Designing a minibinder for the catalytic subunit of molybdopterin synthase

The target is the catalytic subunit of molybdopterin synthase from Actinomycetota, an enzyme that helps build the molybdenum cofactor. The site is an exposed β-strand edge, flanked by a helix and several loops.

Target sequence: MTEVLRATVSDQPLSVEEHAKLVENAAAGAVVTFSGVVRDHDHGRSVRELEYVGHPSAGDVVAEVVSDVLAKFTGVRAVAVSHRVGELAIGDVALAVAVSAEHRAEAFAMCSELVDEVKRRLPVWKRQVFADGTDEWVNCP

The binder has 83 residues. Its third strand pairs with the target's edge strand, while its first helix rests against the target's helix.

Starting binder: QREERLRREAQEFRDEVIRYAREWVSSDAEIEADVYVSEDGSPDGRPAFVLEVELYYDDDDDDGIDFGYYKFVVIYVPDDLDQ

Computed backbone of the complex, before any changes:
């Protein structure tokens, strides 16, 4: 039985190390983590800060994504997923995923699919603030 | 000999992960990968391979959420690592 230790959207700083600890499991032969990290530029422009704004349903969507992806895998022992919202600085973690599984192939496959499905399905928008003080919304409909 | 075998296995695993990451993100992705053995890297304190992979992803055609770079950390405990 797979444990979902976390599937949430948070306005607090994320720790990938915390997610890795959540999924520790004696039956796991492998743990895979993923962090999406804010970098200091986009399209050659210096980014000063970044904001993620989420639809109120975003937490429910994360939970649905985890459930849907879990149904495709066997041998996964534990999963933890968080997406950050609010203002982020360079180097902050925007998305943290941890997966423990009996074997490394299952852990990789689930982790990568979770990242893909979260990016595709999560109703979260990115607003970038550049060094010159201008801002842009990315992935707005 | 044991240590050399384990390093070869870790190197083969590193190559597999890099190939997967390029298929997943981009064949042009800039990748930094480091593999080592941590003597107590598993949850129960046994030796484990640790593979750290950083992917620098400059393509902004990614729909939805866009990150500055991706970081994988893979901890793997092969059956005979602690023999």
């Amino acid at each position: 039985m797979t444990e979902v230790l976390r599937a949430t959207v948070s306005d607090q700083p994320l720790s990938v190390e915390e997610h890795a600890k959540l999924v520790e499991n004696a039956a796991a032969g492998a743990v895979v983590t993923f962090s999406g990290v804010v970098r200091d530029h986009d399209h050659g422009r210096s980014v000063r800060e970044l904001e993620y704004v989420g639809h109120p349903s975003a937490g429910d969507v994360v939970a649905e994504v985890v459930s849907d992806v879990l149904a495709k895998f066997t041998g996964v022992r534990a999963v933890a997923v968080s997406h950050r919202v609010g203002e982020l600085a360079i180097g902050d973690v925007a998305l943290a995923v941890a997966v423990s599984a009996e074997h490394r192939a299952e852990a990789f496959a689930m982790c990568s699919e979770l990242v893909d499905e979260v990016k595709r399905r999560l109703p979260v928008w990115k607003r970038q603030v550049f060094a010159d003080g201008t801002d842009e919304w990315v992935n707005c409909p | 000999q044991r240590e050399e075998r384990l390093r070869r296995e870790a190197q083969e695993f590193r190559d597999e992960v890099i190939r997967y990451a390029r298929e997943w993100v981009s064949s042009d992705a800039e990748i930094e990968a480091d593999v080592y053995v941590s003597e107590d890297g598993s949850p129960d304190g046994r030796p484990a391979f640790v593979l750290e992979v950083e992917l620098y992803y400059d393509d902004d055609d990614d729909d939805g959420i866009d990150f500055g770079y991706y970081k994988f950390v893979v901890i793997y405990v092969p059956d005979d690592l602690d023999q």

Every structure and binding outcome here is a prediction drawn from a modeled interface, not a measurement. Each design changes the template, meaning the best binder so far, and is compared with it.

1. Ile75→Thr changes a third-strand residue whose backbone hydrogen-bonds to the target's Val31. Predicted binding strengthens greatly, and this becomes the template. Threonine keeps the backbone bond. Elsewhere, binder Phe72 and Tyr76 gain packing against target Cys111 and Ala30 respectively, while polar links to target Arg104 disappear. Threonine generally suits exposed strands, but its own contacts do not explain the gain.

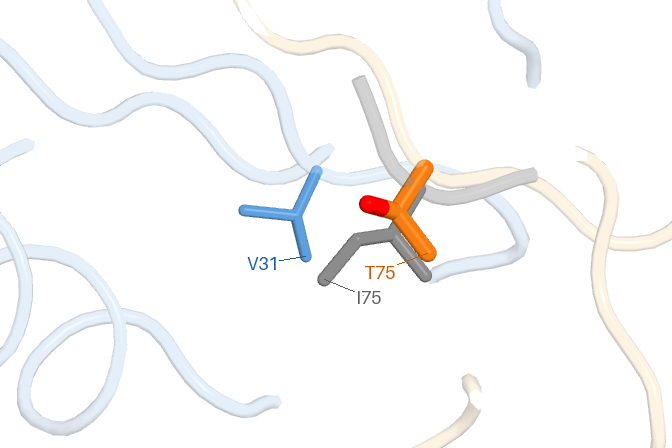
Ile75→Thr beside target Val31, with the old side chain gray, the new one orange and target residues blue. These views use one predicted model apiece and draw its polar contacts as dashes; the text counts only contacts that most of the models share.

2. Asp60→Tyr and Val77→Gln alter loop residues that respectively touch target His43 and bond to the backbone of target Gly29. This design is predicted to fall far short of the template. Tyr60 only grazes target His41 and His43, and Gln77 makes no lasting contact. Either loss could be responsible.

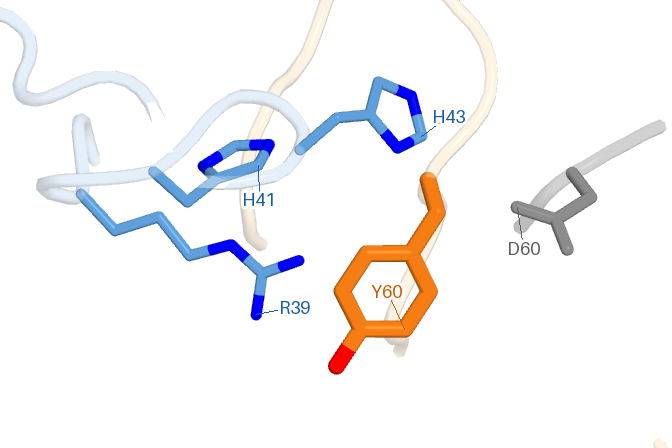
Asp60→Tyr near target Arg39, His41 and His43, with the old binder laid onto the new pose.

3. Asp58→Ile replaces a residue that brushes target His43, and Tyr70→His one that lies against target Phe34 and hydrogen-bonds to Lys119. Introducing them sharply decreases computed affinity. Ile58 has no steady partner, and His70 keeps the packing but loses the lysine bond. That bond may matter, though the two changes are not separated.

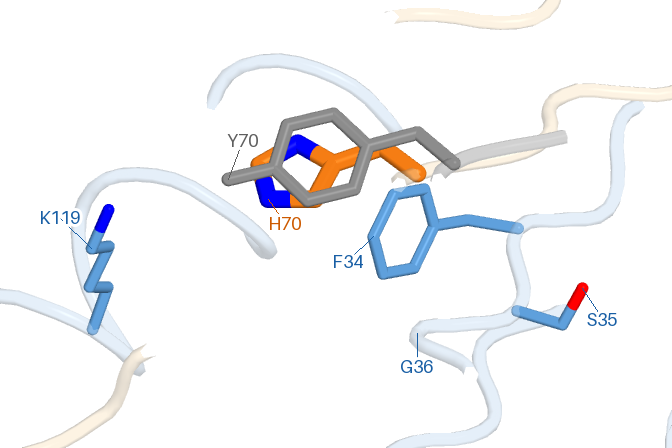
Tyr70→His with target Phe34, Ser35, Gly36 and Lys119.

4. Val17→Ala trims a helix residue resting on target Phe108, and Thr75→Ala trims the strand partner of target Val31. Together they greatly weaken predicted binding. The binder shifts: Ala17 loses contact, and the backbone of Ala75 pairs with target Gly29 instead. Alanine probably offers too little bulk in the helix, too little strand preference, or both.

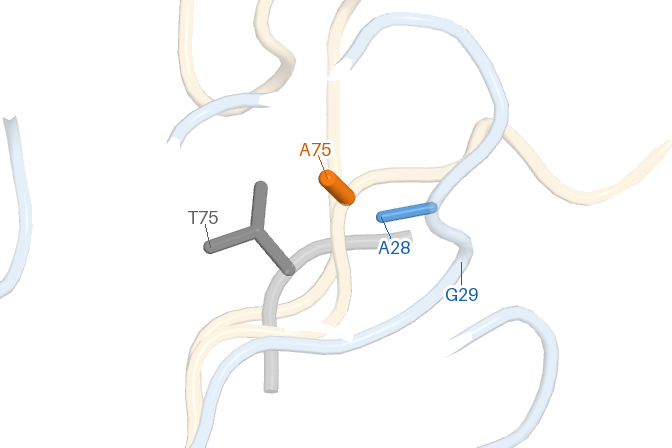
Thr75→Ala near target Ala28 and Gly29, with the old binder laid onto the new pose.

5. Tyr69→His and Tyr70→Glu replace neighbors on the third strand. The first touches target Val37, and the second meets target Phe34 and Lys119. The design outperforms the template in modeled binding and takes its place. His69 keeps only a backbone bond to Val37, while Glu70 stays against Phe34 and forms a salt bridge with Lys119. Binder Tyr20 also gains a hydrogen bond to target Ser112. Pairing opposite charges is a plausible benefit, but neither change is tested alone.

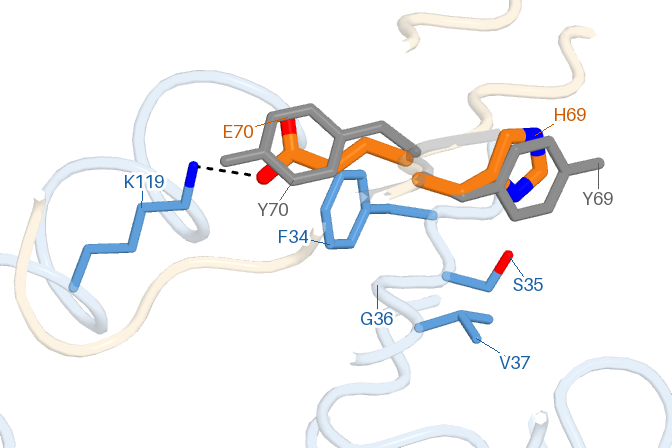
Tyr69→His and Tyr70→Glu with target Phe34, Val37 and Lys119.

6. Phe13→Val removes a helix ring that lies against target Arg104. The change steeply lowers expected affinity. Valine still reaches the arginine, but farther along the binder's helix Tyr20 loses target Ser112 and Trp24 loses target Val115. The large ring probably helps seat the whole helix.

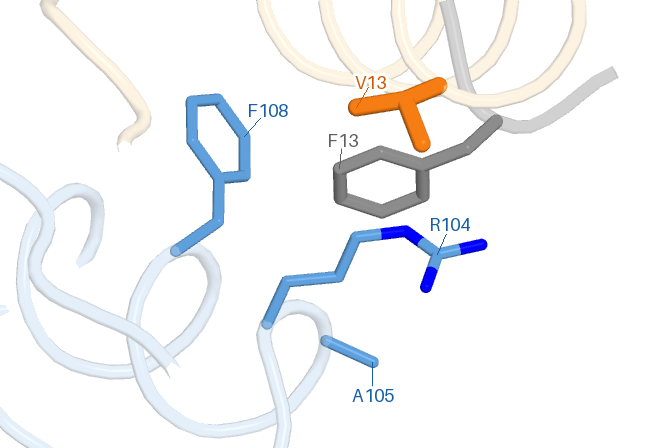
Phe13→Val with target Arg104, Ala105 and Phe108.

7. Phe72→His changes a ring nestled among target Phe34, Phe108, Cys111 and Ser112, and Val73→Leu changes the backbone partner of target Thr33. Predicted binding becomes much weaker. Leu73 stays paired, but His72 retains only the two phenylalanines, and the binder's helix loses contacts. A polar ring may suit this largely hydrophobic patch poorly, though the leucine could contribute.

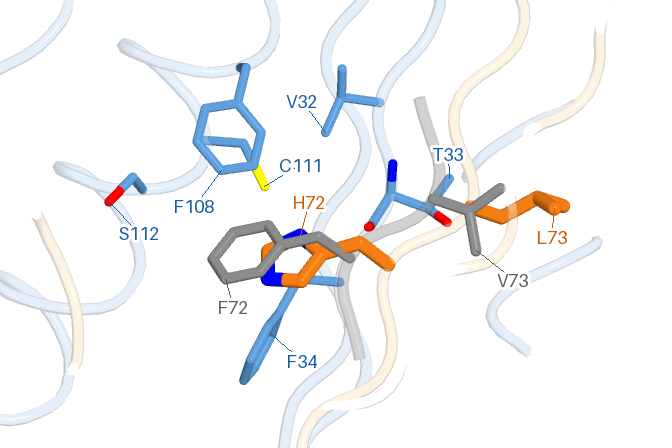
Phe72→His and Val73→Leu with target Thr33, Phe34, Phe108, Cys111 and Ser112.

8. Asp58→Glu and Asp59→Asn alter a binder loop. Asp58 has a backbone hydrogen bond with target Arg39, and Asp59 lies along target His41 to Gly44. The design roughly matches the template in computed binding and is not kept. Glu58 preserves its bond, and Asn59 bonds to Arg39 and His43, apparently trading one set of polar contacts for a comparable one.

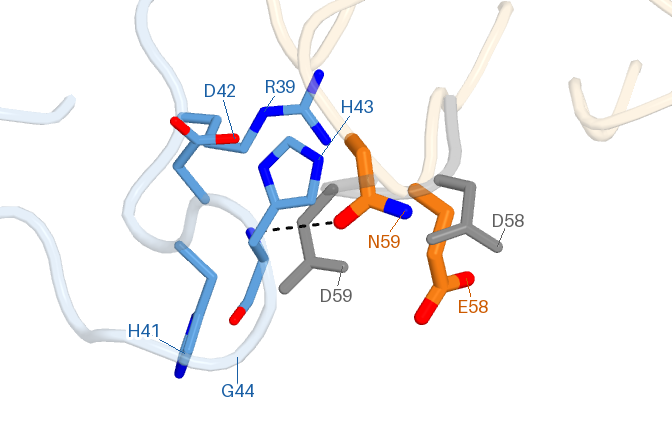
Asp58→Glu and Asp59→Asn with target Arg39 and His41 to Gly44.

9. Tyr76→Leu replaces a third-strand ring packed against target Ala30 and Arg104. Introducing it greatly reduces predicted affinity. Leucine touches both residues too, although binder Tyr20 loses its bond to target Ser112. The local contacts do not explain the drop, but a flat ring may fit against arginine better than a branched chain does.

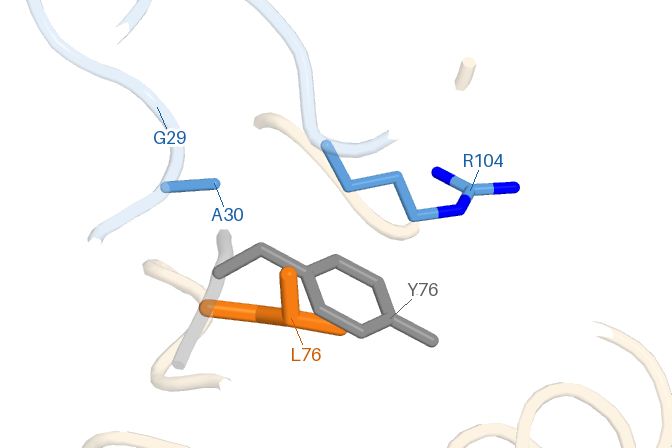
Tyr76→Leu with target Gly29, Ala30 and Arg104.

10. Lys71→Leu, at the backbone partner of target Ser35, accompanies Tyr76→Leu beside target Ala30 and Arg104. The pair markedly weakens modeled binding. Both positions keep their contacts, but the binder's helix gains target Ala105 and loses Ser112. Since Tyr76→Leu is costly alone, this says little about position 71.

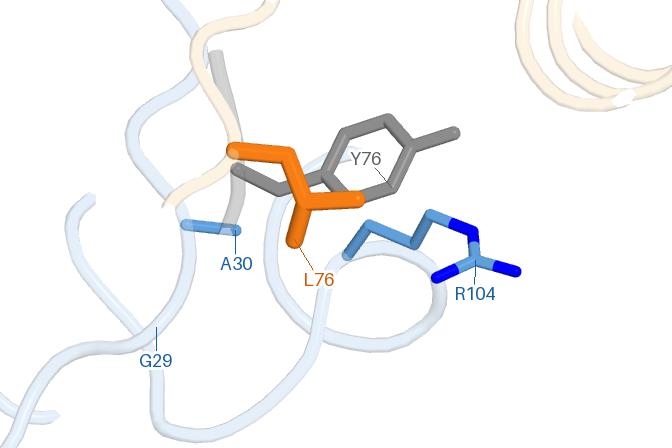
Tyr76→Leu beside target Gly29, Ala30 and Arg104.

11. Tyr57→Pro changes a second-strand residue with no stable target contact. This design is predicted to bind about as well as the template, which stays. Proline only skims target Arg39, and the position is probably peripheral enough to tolerate it.

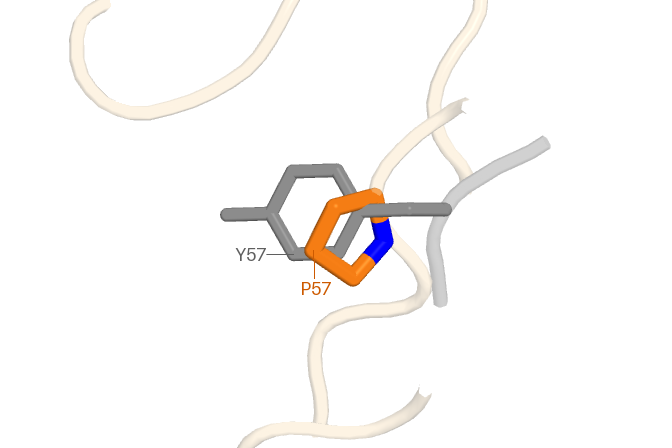
Tyr57→Pro, with no target residue close enough to draw.

12. Val17→Gln and Phe72→Leu change two residues that share target Phe108, with Phe72 also reaching Phe34, Cys111 and Ser112. Computed affinity falls sharply. Gln17 hardly meets Phe108, and Leu72 contacts only target Val32 and Phe108. A polar side chain and a missing ring probably leave this patch poorly covered, though their shares are unknown.

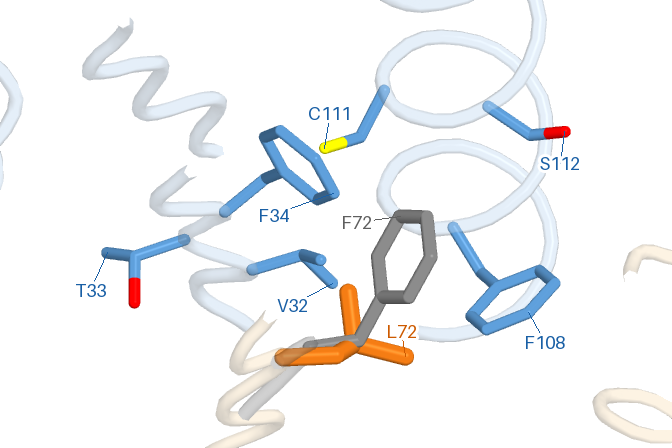
Phe72→Leu with target Val32, Phe34, Phe108, Cys111 and Ser112.

13. Lys71→Arg swaps one positive side chain for another opposite target Ser35. It leaves predicted binding essentially as is, and the template keeps lysine. The backbone bond to Ser35 persists, and either side chain can presumably support it.

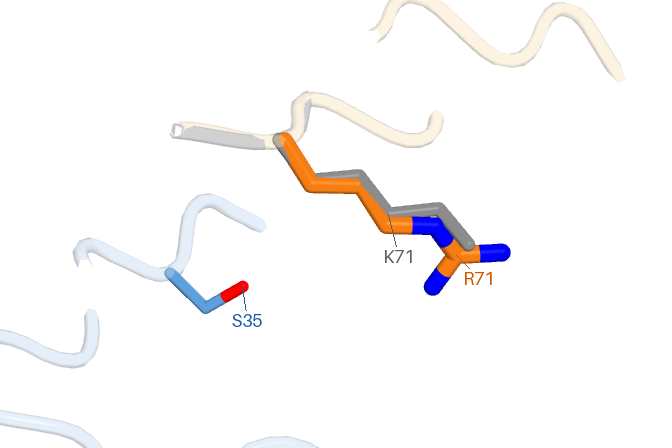
Lys71→Arg with target Ser35.

14. Asp66→Glu lengthens a loop residue that has a backbone hydrogen bond with target Lys126, and Tyr76→Phe removes the hydroxyl from the ring beside target Ala30 and Arg104. The design beats the template in predicted binding and replaces it. Glu66 adds packing against target Tyr52 and a hydrogen bond to His83, Phe76 keeps both partners, and binder Asp80 engages target His103 and Arg104. Longer reach with the ring preserved is a reasonable explanation, but the credit cannot be divided.

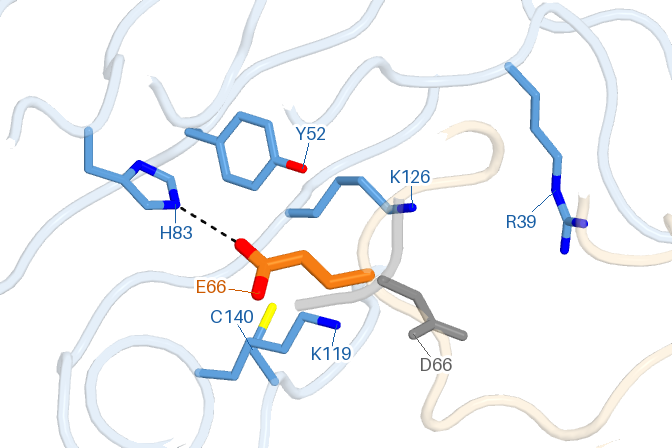
Asp66→Glu with target Arg39, Tyr52, His83, Lys119 and Lys126.

15. Phe13→Val and Lys71→Arg revisit the residues facing target Arg104 and Ser35. Introducing both greatly decreases expected affinity. Those contacts survive, but binder Tyr20 again loses its bond to target Ser112. Given designs 6 and 13, valine is the likely cause.

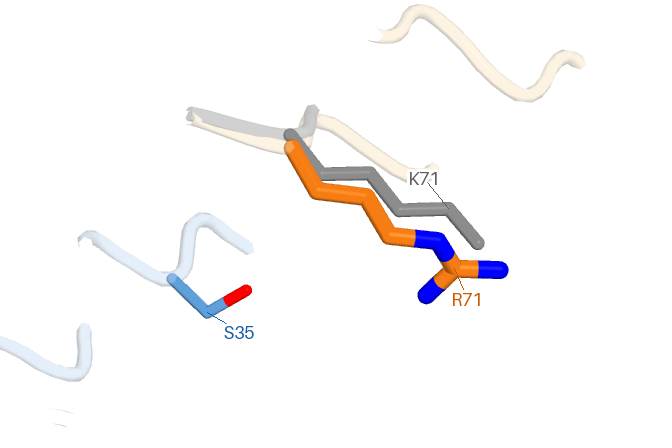
Lys71→Arg beside target Ser35.

16. Asp63→Gly removes a loop side chain that lightly touches target His43 and Val138, and comes with Lys71→Arg opposite target Ser35. Modeled binding stays about level, so the template stands. Gly63 has no steady contact and Arg71 keeps the backbone bond, suggesting that the aspartate contributes little.

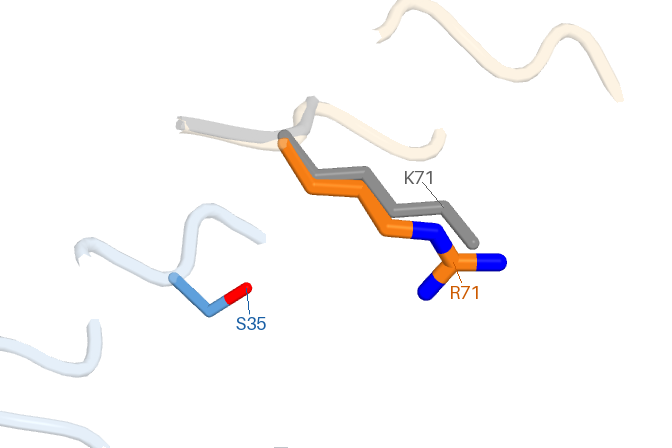
Lys71→Arg next to target Ser35.

17. Ala33→Val changes a first-strand residue with no regular target contact, and Val77→Tyr enlarges one that touches and bonds to target Gly29. The design trails the template badly in computed binding. Val33 remains unengaged and Tyr77 keeps Gly29, yet binder Tyr20, Tyr57 and Glu66 lose interactions. Added bulk may disturb the fit, but the local contacts offer no clear cause.

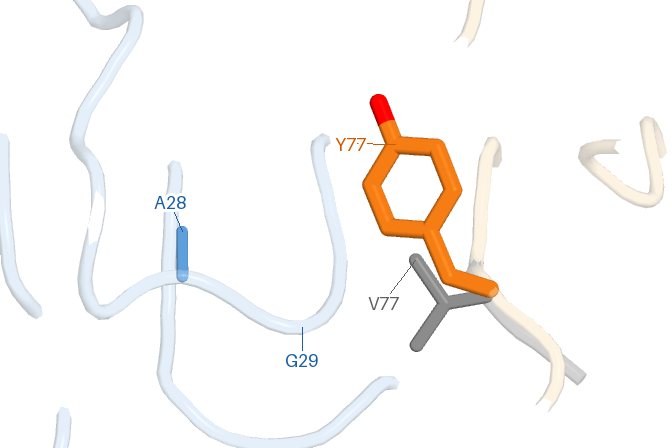
Val77→Tyr with target Ala28 and Gly29.

18. Tyr20→Arg replaces a helix ring that rests on target Phe108 and hydrogen-bonds to Ser112, while Glu54→Asp shortens a residue without a steady target partner. They lower predicted affinity, though less severely than design 17, and are not kept. Arg20 only brushes Phe108 and Ser112, and Asp54 still has no partner. Losing the ring is the likelier cause, although it is not isolated.

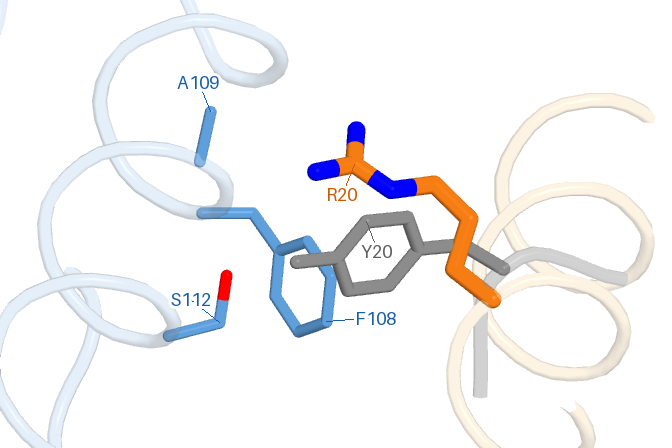
Tyr20→Arg with target Phe108, Ala109 and Ser112.

The best binder overall is design 14, which carries Asp66→Glu, Tyr69→His, Tyr70→Glu, Ile75→Thr and Tyr76→Phe. It is predicted to bind far better than the starting binder, and its interface is modeled with confidence.

Final binder: QREERLRREAQEFRDEVIRYAREWVSSDAEIEADVYVSEDGSPDGRPAFVLEVELYYDDDDDDGIEFGHEKFVVTFVPDDLDQ

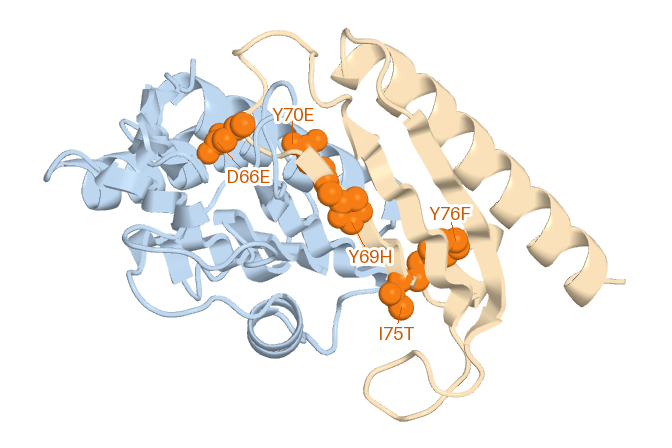
The final complex, with the target pale blue, the binder pale orange and side chains that differ from the start as orange spheres.

For this target, the predictions favor a binder strand, here residues 68 to 77, whose backbone pairs along target Gly29 to Val37. Threonine is preferred to isoleucine at binder position 75, while 71 accepts lysine or arginine. Rings supply much of the packing: binder Phe67 sits against target Phe34, Ala94 and Leu95, binder Phe72 covers the patch around target Phe108, and binder Phe13 and Phe76 meet target Arg104. The binder's Val17, Tyr20 and Trp24 follow the target's helix from Phe108 to Asp116.

At the polar end, the favored designs have glutamate at binder position 70, facing target Lys119, and at 66, reaching target Tyr52 and His83, though each arrives with a companion change. Binder positions 57, 59 and 63 tolerate the replacements tried, and 58 accepts glutamate. The clearest thing to avoid is trading the ring at binder position 13 or 76 for a smaller aliphatic side chain. On the less direct evidence of paired changes, the predictions also favor keeping the binder's Val17, Tyr20, Phe72 and Val77.